# Tuning a minibinder against a tail assembly chaperone

The target is the tail assembly chaperone from Metamorphoovirus, or possibly one domain of it: MSAELPEGMDIDDVRAHAMSLGFIGALINLTSTFLTAEDGSAEESEAEDALDEYLERVLDMGAEVAGKLLLTFASLIVQVADQESVQAWFNDQASRIGPYLAEAGLMPEPEEPAGE

The starting design is a 67-residue minibinder: PTKEERLMIKFKPFMAEIIVLVGEEYLKEHGEDNPELRKKIREIAEEFVEYFGGESFEAFIKLIKLL

Co-folded model of the target and the binder:
Amino acid sequence: MSAELPEGMDIDDVRAHAMSLGFIGALINLTSTFLTAEDGSAEESEAEDALDEYLERVLDMGAEVAGKLLLTFASLIVQVADQESVQAWFNDQASRIGPYLAEAGLMPEPEEPAGE
Amino acid sequence: PTKEERLMIKFKPFMAEIIVLVGEEYLKEHGEDNPELRKKIREIAEEFVEYFGGESFEAFIKLIKLL
């Protein structure tokens, strides 16, 4: 496939994008392998083990790597999921826990009122 | 259980742990790492996965089937 740099992209952006695709790509491939393997086969067992090891590796790599995978996964979900439902849930959670997190200094200030 | 159900059983706790990892790093960076806030972070993560876990999983499976 073409690997030409899009106009306006530098090498660091390309590198970050490629790393993000690598993490989600591995998850997709391992999941697909498990789904397509014959039930009870050695292939199924090996795919499940490989998937389990991959998930543990991501968690072991730390928050920066896990966070990039989370952002990539969330972005893919938003493309296929109902964005209004996702936004409503986020707003509900923010209204319920926001004051607590703000008291601890861990949340940005609430959005301004009045549809501005 | 079906293969999709077995995957969902893996996927929900994985998503929760990722959120916890990110939240705990945020607490450490801000000097607020304590047991009460860690507990709140885990509760938020588990609630998110419970509320969106099924839809998120179904969206992911749809994506895989398109590829």
């Amino acid at each position: 496939m073409s690997a030409e740099l899009p106009e306006g992209m530098d090498i660091d952006d390309v590198r970050a994008h490629a790393m993000s695709l690598g993490f989600i790509g591995a998850l997709i491939n391992l999941t697909s392998t498990f789904l397509t393997a014959e039930d009870g086969s050695a292939e199924e067992s090996e795919a499940e083990d490989a998937l389990d090891e991959y998930l543990e590796r991501v968690l072991d790599m730390g928050a920066e790597v896990a966070g990039k995978l989370l952002l990539t996964f969330a972005s893919l979900i938003v493309q296929v999921a109902d964005q209004e439902s996702v936004q409503a849930w986020f707003n509900d959670q923010a209204s319920r826990i926001g004051p607590y997190l703000a008291e601890a200094g861990l949340m940005p200030e609430p959005e301004e009122p009045a549809g501005e | 259980p079906t293969k999709e159900e077995r995957l969902m059983i893996k996927f929900k706790p994985f998503m929760a742990e990722i959120i916890v990892l990110v939240g705990e790093e945020y607490l450490k960076e801000h000097g607020e790492d304590n047991p009460e806030l860690r507990k709140k972070i885990r509760e938020i993560a588990e609630e998110f996965v419970e509320y969106f876990g099924g839809e998120s999983f179904e969206a992911f499976i749809k994506l895989i089937k398109l590829l």

The site is largely helical. The binder's first helix runs from the target's acidic Asp39, Glu44, Glu48 and Asp52 across a hydrophobic surface that includes Leu55, Leu59 and Leu70. Its second helix meets the target's Ile28, Thr31, Ile77 and Trp89. All structures here are models, and computation, not measurement, decides whether a change helps, harms or preserves binding.

Each candidate is compared with the reference, the best design so far. Substituted residues always belong to the binder, and the residues they touch belong to the target.

## 1. Positions 11, 57 and 60

The first candidate changes Phe11 to Leu, Phe57 to Ile and Phe60 to Tyr. Phe11 touches the target's Leu27 and Phe73, Phe57 has no stable partner, and Phe60 rests against Leu27, Ile28, Thr31 and Phe73.

Predicted binding is improved, and this becomes the reference. Leu11 now meets Leu55, while Ile57 grazes Phe73. Tyr60 hydrogen-bonds to the target's Thr31 and Leu27 backbone. Adding a hydroxyl while keeping the ring plausibly helps, though the three substitutions share the credit.

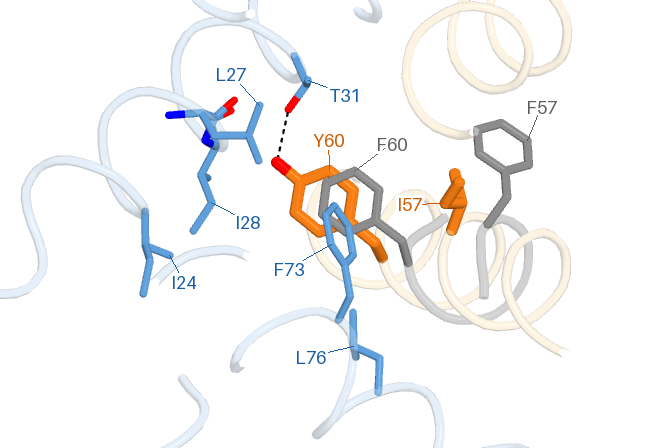
Phe60 to Tyr and Phe57 to Ile near the target's Leu27, Thr31 and Phe73, with old side chains gray, new ones orange and target residues blue. The close-ups each come from a single predicted structure, whose polar contacts are dashed; the discussion ignores those that don't recur across predictions.

## 2. Positions 7 and 64

Two side chains shrink: Leu7 to Val and Ile64 to Val. Both touch the target's Thr31 and Leu35, and Ile64 also reaches Ile28 and Ser32.

The pair is predicted to strengthen binding and is carried forward. Val7 adds Phe34, Val64 gives up Leu35, and the binder's Lys10, Ile18 and Ala59 gain contacts. Smaller side chains may let the helices settle closer.

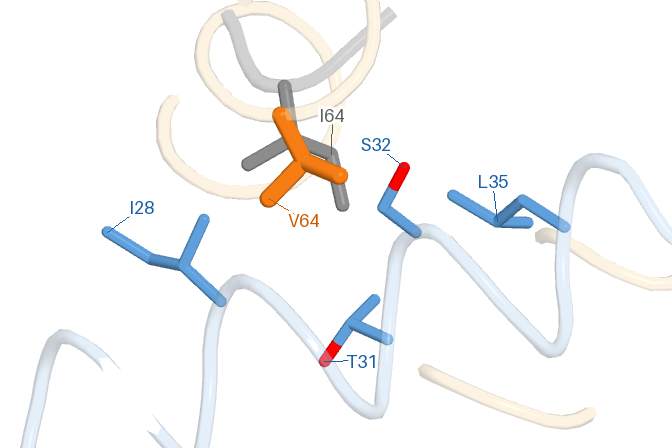
Ile64 to Val beside the target's Ile28, Thr31, Ser32 and Leu35.

## 3. Positions 22 and 32

This candidate takes Val22 to Ala and Glu32 to Phe. Val22 lies against the target's Ala66 and Leu70, and Glu32, in a loop, against Ala104.

It is predicted to bind more weakly, so the reference stays. Phe32 adds Leu106, but Ala22 merely brushes Ala63. The extra loop contact may not repay the lost hydrophobic packing.

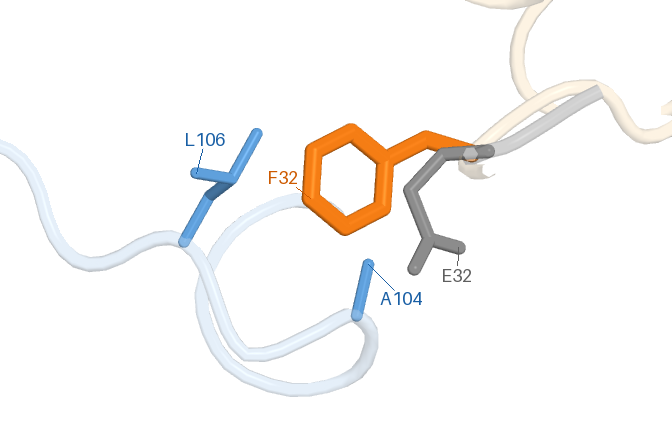
Glu32 to Phe with the target's Ala104 and Leu106.

## 4. Positions 14 and 27

Next come Phe14 to Tyr and Leu27 to Lys. Phe14 nestles among the target's Leu55, Val58, Leu59 and Leu69, whereas the binder's Leu27 only skims Leu106.

Predicted binding is sharply reduced, and no reliable complex emerges. One possible cause is that a pocket of aliphatic side chains offers a tyrosine hydroxyl no partner.

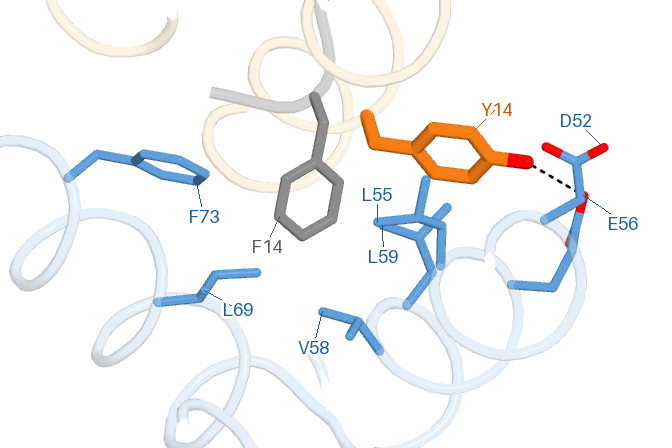
Phe14 to Tyr among the target's Leu55, Val58, Leu59 and Leu69.

## 5. Positions 3 and 51

The substitutions are Lys3 to Tyr and Tyr51 to Phe. Lys3 forms salt bridges with the target's Asp39 and Glu44 and hydrogen-bonds to the backbone of Phe34, Leu35 and Ala37. Tyr51 leans on Trp89.

Together they are predicted to be severely damaging, leaving the binder's placement uncertain. Tyrosine cannot supply the positive charge that suits this cluster of acids and backbone oxygens, which may explain the loss.

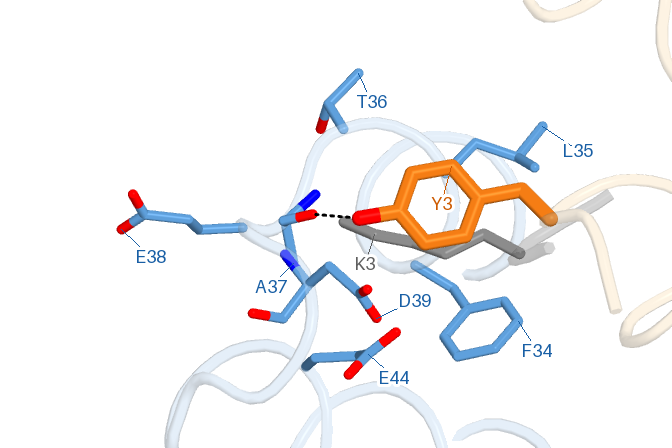
Lys3 to Tyr near the target's Phe34, Ala37, Asp39 and Glu44.

## 6. Positions 2, 25 and 56

Here the changes are Thr2 to Ser, Glu25 to Asp and Ser56 to Leu. Thr2 has no lasting contact, and Glu25 touches the target's Ala63. Ser56 meets Ile77 and hydrogen-bonds to the Phe73 backbone.

Predicted binding is essentially unchanged, and the reference stands. Asp25 keeps Ala63, and Leu56 keeps Ile77 without the hydrogen bond, suggesting that bond is dispensable.

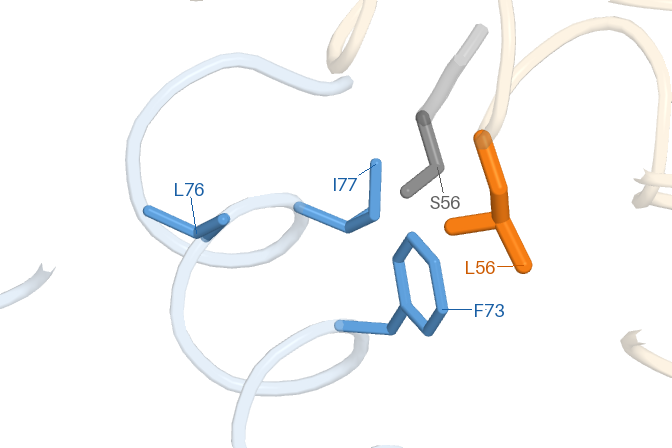
Ser56 to Leu beside the target's Phe73, Leu76 and Ile77.

## 7. Positions 32, 52 and 63

This candidate combines Glu32 to Trp, Phe52 to Leu and Leu63 to Arg. Glu32 touches the target's Ala104, Phe52 sits against Val86 and Trp89, and Leu63 has no consistent partner.

It is predicted to bind far more weakly, with no dependable binding position. Losing a ring beside Trp89 or adding a charge near hydrophobic surface could contribute, but the causes cannot be separated.

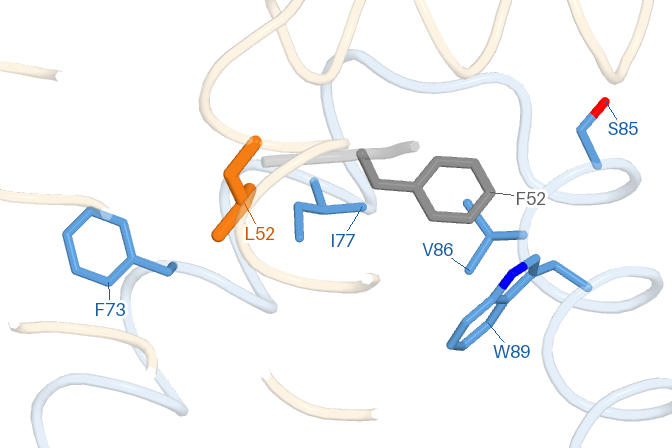
Phe52 to Leu, overlaid on the reference pose, near the target's Val86 and Trp89.

## 8. Positions 3, 10 and 14

The first helix receives Lys3 to Ile, Lys10 to Tyr and Phe14 to Trp. Lys3 pairs with the target's Asp39 and Glu44, Lys10 pairs with Glu48 and Asp52, and Phe14 occupies the pocket by Leu55.

The trio is predicted to weaken binding greatly, and the model finds no convincing fit. Two positive charges vanish from an acidic patch, and tryptophan may be too large for the pocket.

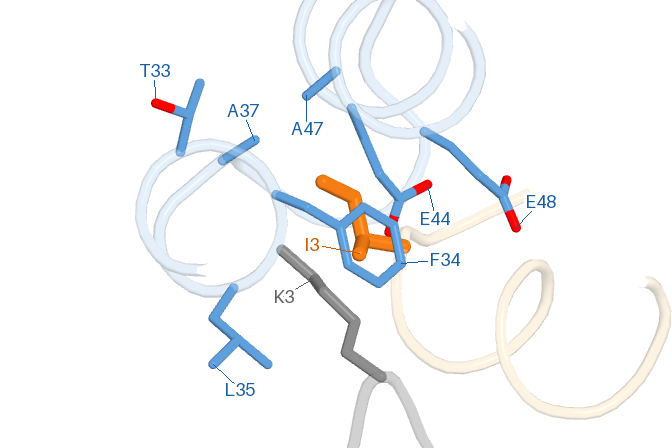
Lys3 to Ile, overlaid on the reference pose, near the target's Phe34, Leu35 and Glu44.

## 9. Positions 6, 47 and 52

Now the substitutions are Arg6 to Tyr, Glu47 to Asn and Phe52 to Leu. Arg6 touches the target's Phe34 and makes salt bridges to Glu44 and Glu48. Glu47 bonds with Gln93 and Arg96, and Phe52 contacts Val86 and Trp89.

Predicted binding is reduced. Leu52 retains both partners and Tyr6 retains Phe34, but Asn47 makes only glancing contacts. The salt bridges at positions 6 and 47 are gone, a likely source of the decline.

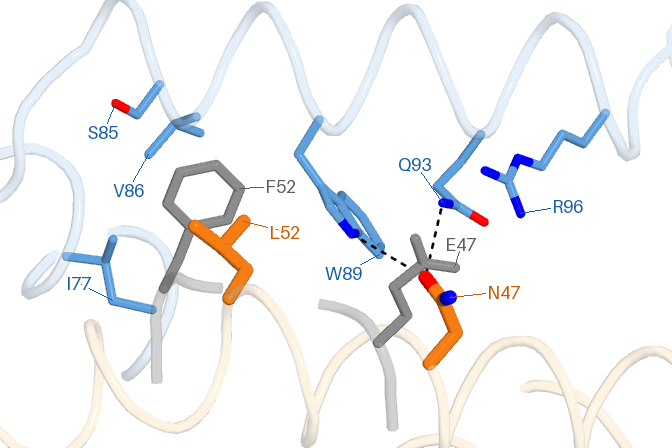
Phe52 to Leu and Glu47 to Asn with the target's Val86, Trp89, Gln93 and Arg96.

## 10. Positions 3, 14 and 25

This set is Lys3 to Glu, Phe14 to Tyr and Glu25 to Tyr. The old residues meet, respectively, the target's Asp39 and Glu44, the pocket by Leu55, and Ala63.

The candidate is predicted to bind much more weakly and cannot be placed with confidence. Glu3 would face like charges, and Tyr14 again puts a hydroxyl into hydrophobic surroundings. Either could be responsible.

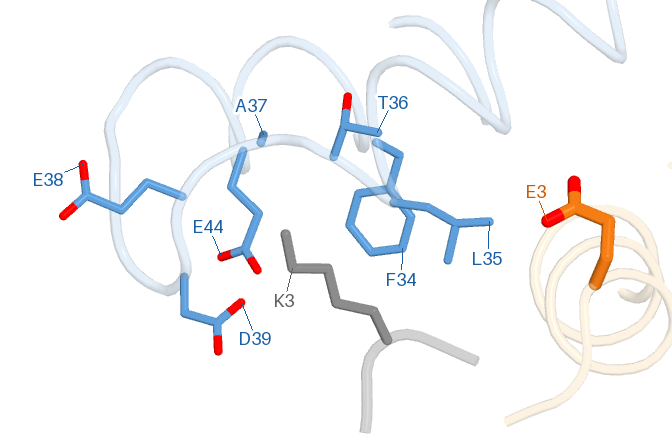
Lys3 to Glu, overlaid on the reference pose, near the target's Asp39 and Glu44.

## 11. Positions 18, 36 and 60

The changes are Ile18 to Leu, Glu36 to Tyr and Tyr60 to Val. Ile18 touches the target's Ala66, Leu69, Leu70 and Phe73, and Glu36 grazes Tyr100. Tyr60 hydrogen-bonds to Thr31 and the backbone of Leu27 and Ile28.

These are predicted to be highly damaging. Leu18 adds Leu59 and Tyr36 stays marginal, while Val60 loses the hydrogen bonds and scarcely reaches Ile28, Phe73 and Leu76. That vacated space is the likeliest explanation.

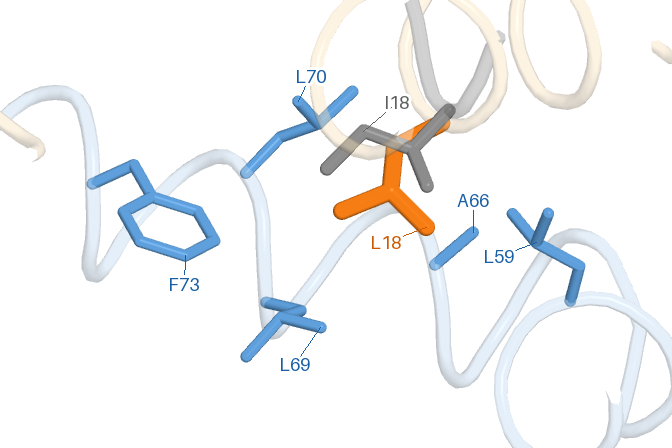
Ile18 to Leu among the target's Leu59, Ala66, Leu69, Leu70 and Phe73.

## 12. Positions 25, 37 and 67

This candidate changes Glu25 to Gln, Leu37 to Phe and Leu67 to Phe. Glu25 touches the target's Ala63, Leu37 touches Tyr100, and Leu67 touches Arg15 and Ile28.

The set is predicted to be tolerated, without displacing the reference. Gln25 keeps Ala63 and Phe37 adds Leu101 and Leu106, but Phe67 drops Arg15 and the binder's Glu47 loses its hydrogen bond to Gln93. Gains and losses may cancel.

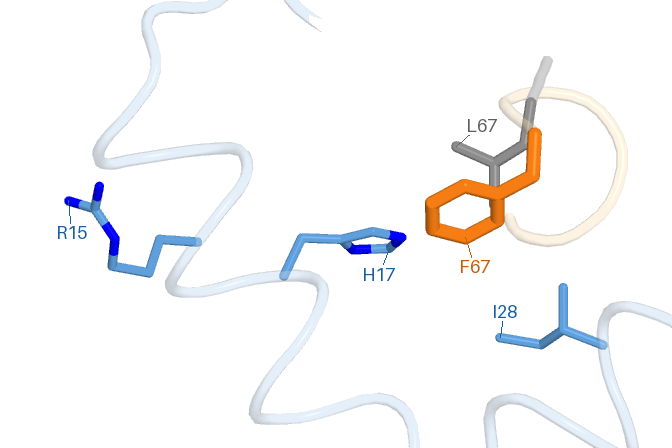
Leu67 to Phe near the target's Arg15, His17 and Ile28.

## 13. Positions 6, 32 and 51

Next are Arg6 to Val, Glu32 to Arg and Tyr51 to Phe. Arg6 pairs with the target's Glu44 and Glu48, Glu32 meets Ala104, and Tyr51 meets Trp89.

Predicted binding drops steeply, and no trustworthy arrangement appears. Valine cannot replace arginine's salt bridges, although the other substitutions may contribute, as both positions also changed in earlier setbacks.

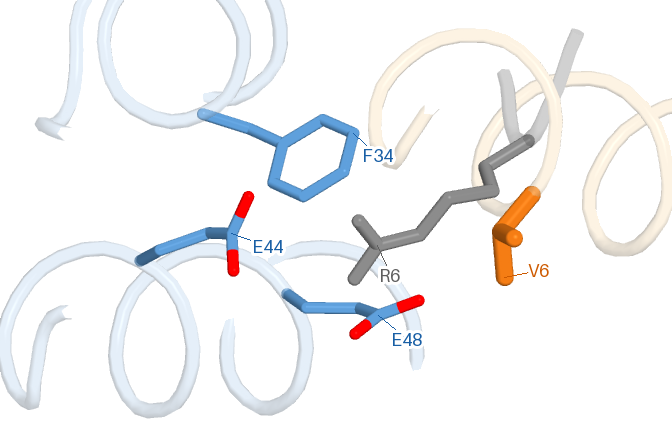
Arg6 to Val, overlaid on the reference pose, near the target's Phe34, Glu44 and Glu48.

## 14. Positions 18, 47 and 60

Here Ile18 to Tyr joins Glu47 to Met and Tyr60 to Ile. Ile18 faces the surface around the target's Leu70, Glu47 bonds with Gln93 and Arg96, and Tyr60 bonds with Thr31 and nearby backbone.

The combination is predicted to weaken binding drastically, leaving the complex unresolved. Tyr18 may crowd its neighbours, while Met47 and Ile60 cannot reproduce the polar interactions they replace.

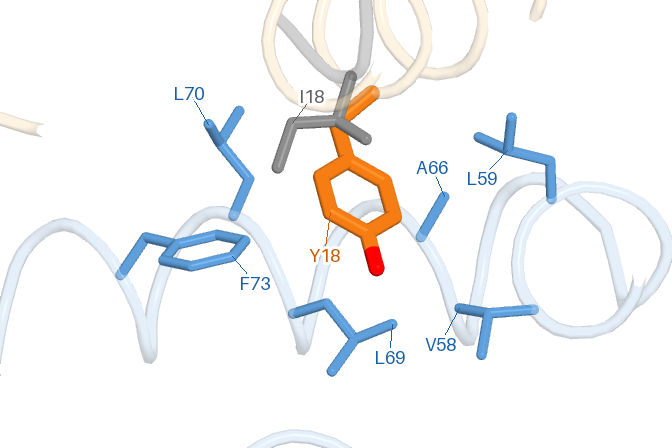
Ile18 to Tyr near the target's Leu59, Ala66, Leu70 and Phe73.

## 15. Positions 18, 56 and 66

The substitutions are Ile18 to Ala, Ser56 to Leu and Leu66 to Asn. Ile18 contacts the target's Ala66, Leu69, Leu70 and Phe73. Ser56 meets Ile77 and the Phe73 backbone, and Leu66 brushes Ile11.

This candidate is predicted to bind more tightly and becomes the reference. Ala18 keeps Ala66 and Leu70, Leu56 rests on Ile77, and Asn66 has no regular partner. The binder shifts, moving its Met15 onto Leu70 and its Leu21 onto Ala63. A smaller residue 18 may permit this reseating, though none of the three changes is tested alone.

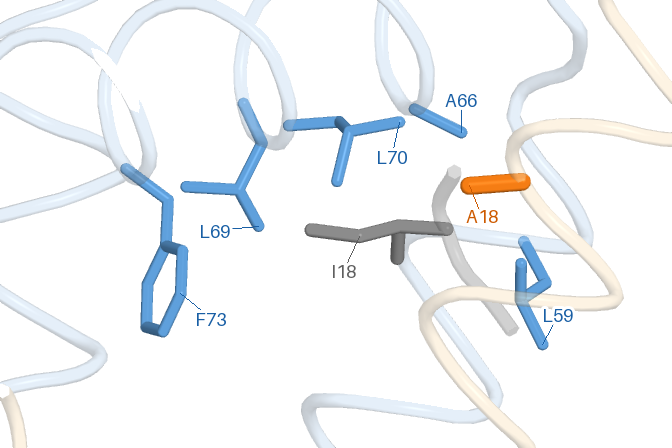
Ile18 to Ala with the target's Leu59, Ala66, Leu69, Leu70 and Phe73.

## 16. Positions 3, 21 and 55

This set is Lys3 to Asp, Leu21 to Met and Glu55 to Lys. Lys3 holds the target's Asp39 and the backbone of Phe34, Leu35 and Ala37. Leu21 touches Leu59, Gly62 and Ala63, while Glu55 makes no steady contact.

Predicted binding is greatly reduced. Met21 keeps the same neighbours and Lys55 remains unengaged, but Asp3 touches only Leu35. Losing lysine's salt bridge and hydrogen bonds is the probable cause.

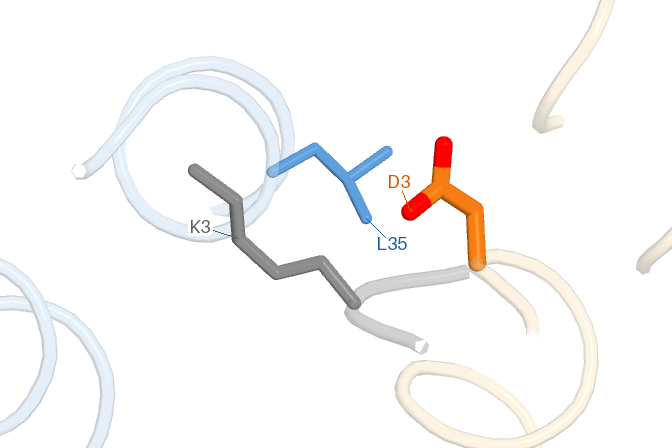
Lys3 to Asp beside the target's Leu35, with the earlier binder overlaid on the new pose.

## 17. Positions 17, 27 and 60

The changes are Glu17 to Asp, Leu27 to Ala and Tyr60 to Lys. Glu17 touches the target's Leu59, and the binder's Leu27 has no persistent contact. Tyr60 hydrogen-bonds to the target's Thr31 and Leu27 backbone, with its ring near Ile28, Phe73 and Ile77.

The candidate is predicted to bind far more weakly, with no credible docking position. Lysine probably fits poorly where an aromatic ring fills a mostly hydrophobic space.

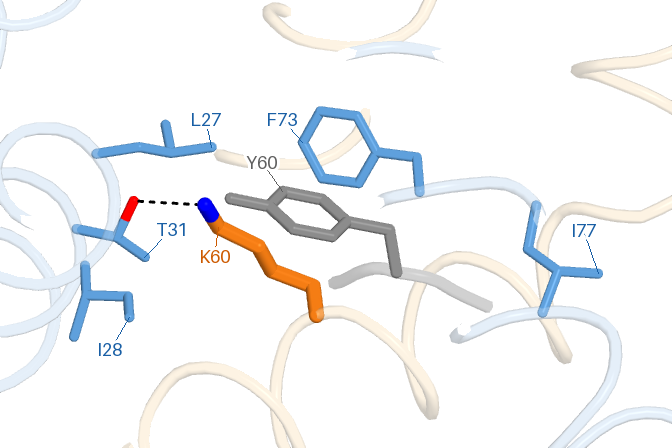
Tyr60 to Lys among the target's Leu27, Ile28, Thr31, Phe73 and Ile77.

## What this target wants

The best design is candidate 15, which also carries the substitutions from candidates 1 and 2: PTKEERVMIKLKPFMAEAIVLVGEEYLKEHGEDNPELRKKIREIAEEFVEYFGGELIEAYIKLVKNL

It is predicted to bind far more tightly than the starting design, with a confidently modelled interface.

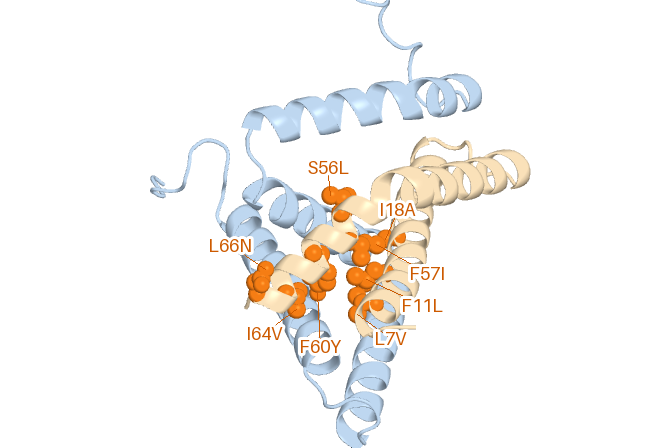
The final complex, with the target pale blue, the binder pale orange and side chains that differ from the start as orange spheres.

The predictions favor positive charge at binder positions 3, 6 and 10, facing the target's Asp39, Glu44, Glu48 and Asp52. They favor Phe14 in the pocket of Leu55, Val58, Leu59 and Leu69, and Tyr60 for both ring packing and hydrogen bonds to the target's Thr31 and Leu27 backbone. Around these anchors, compact hydrophobic residues fare well: the binder's Val7, Leu11, Ala18 and Val64. Position 56 accepts serine or leucine, and position 25 accepts aspartate or glutamine.

Because substitutions came in groups, each individual preference is an inference. Still, the predictions argue against neutral or acidic residues opposite the acidic patch, larger or more polar rings at position 14, and giving up the aromatic ring at position 60.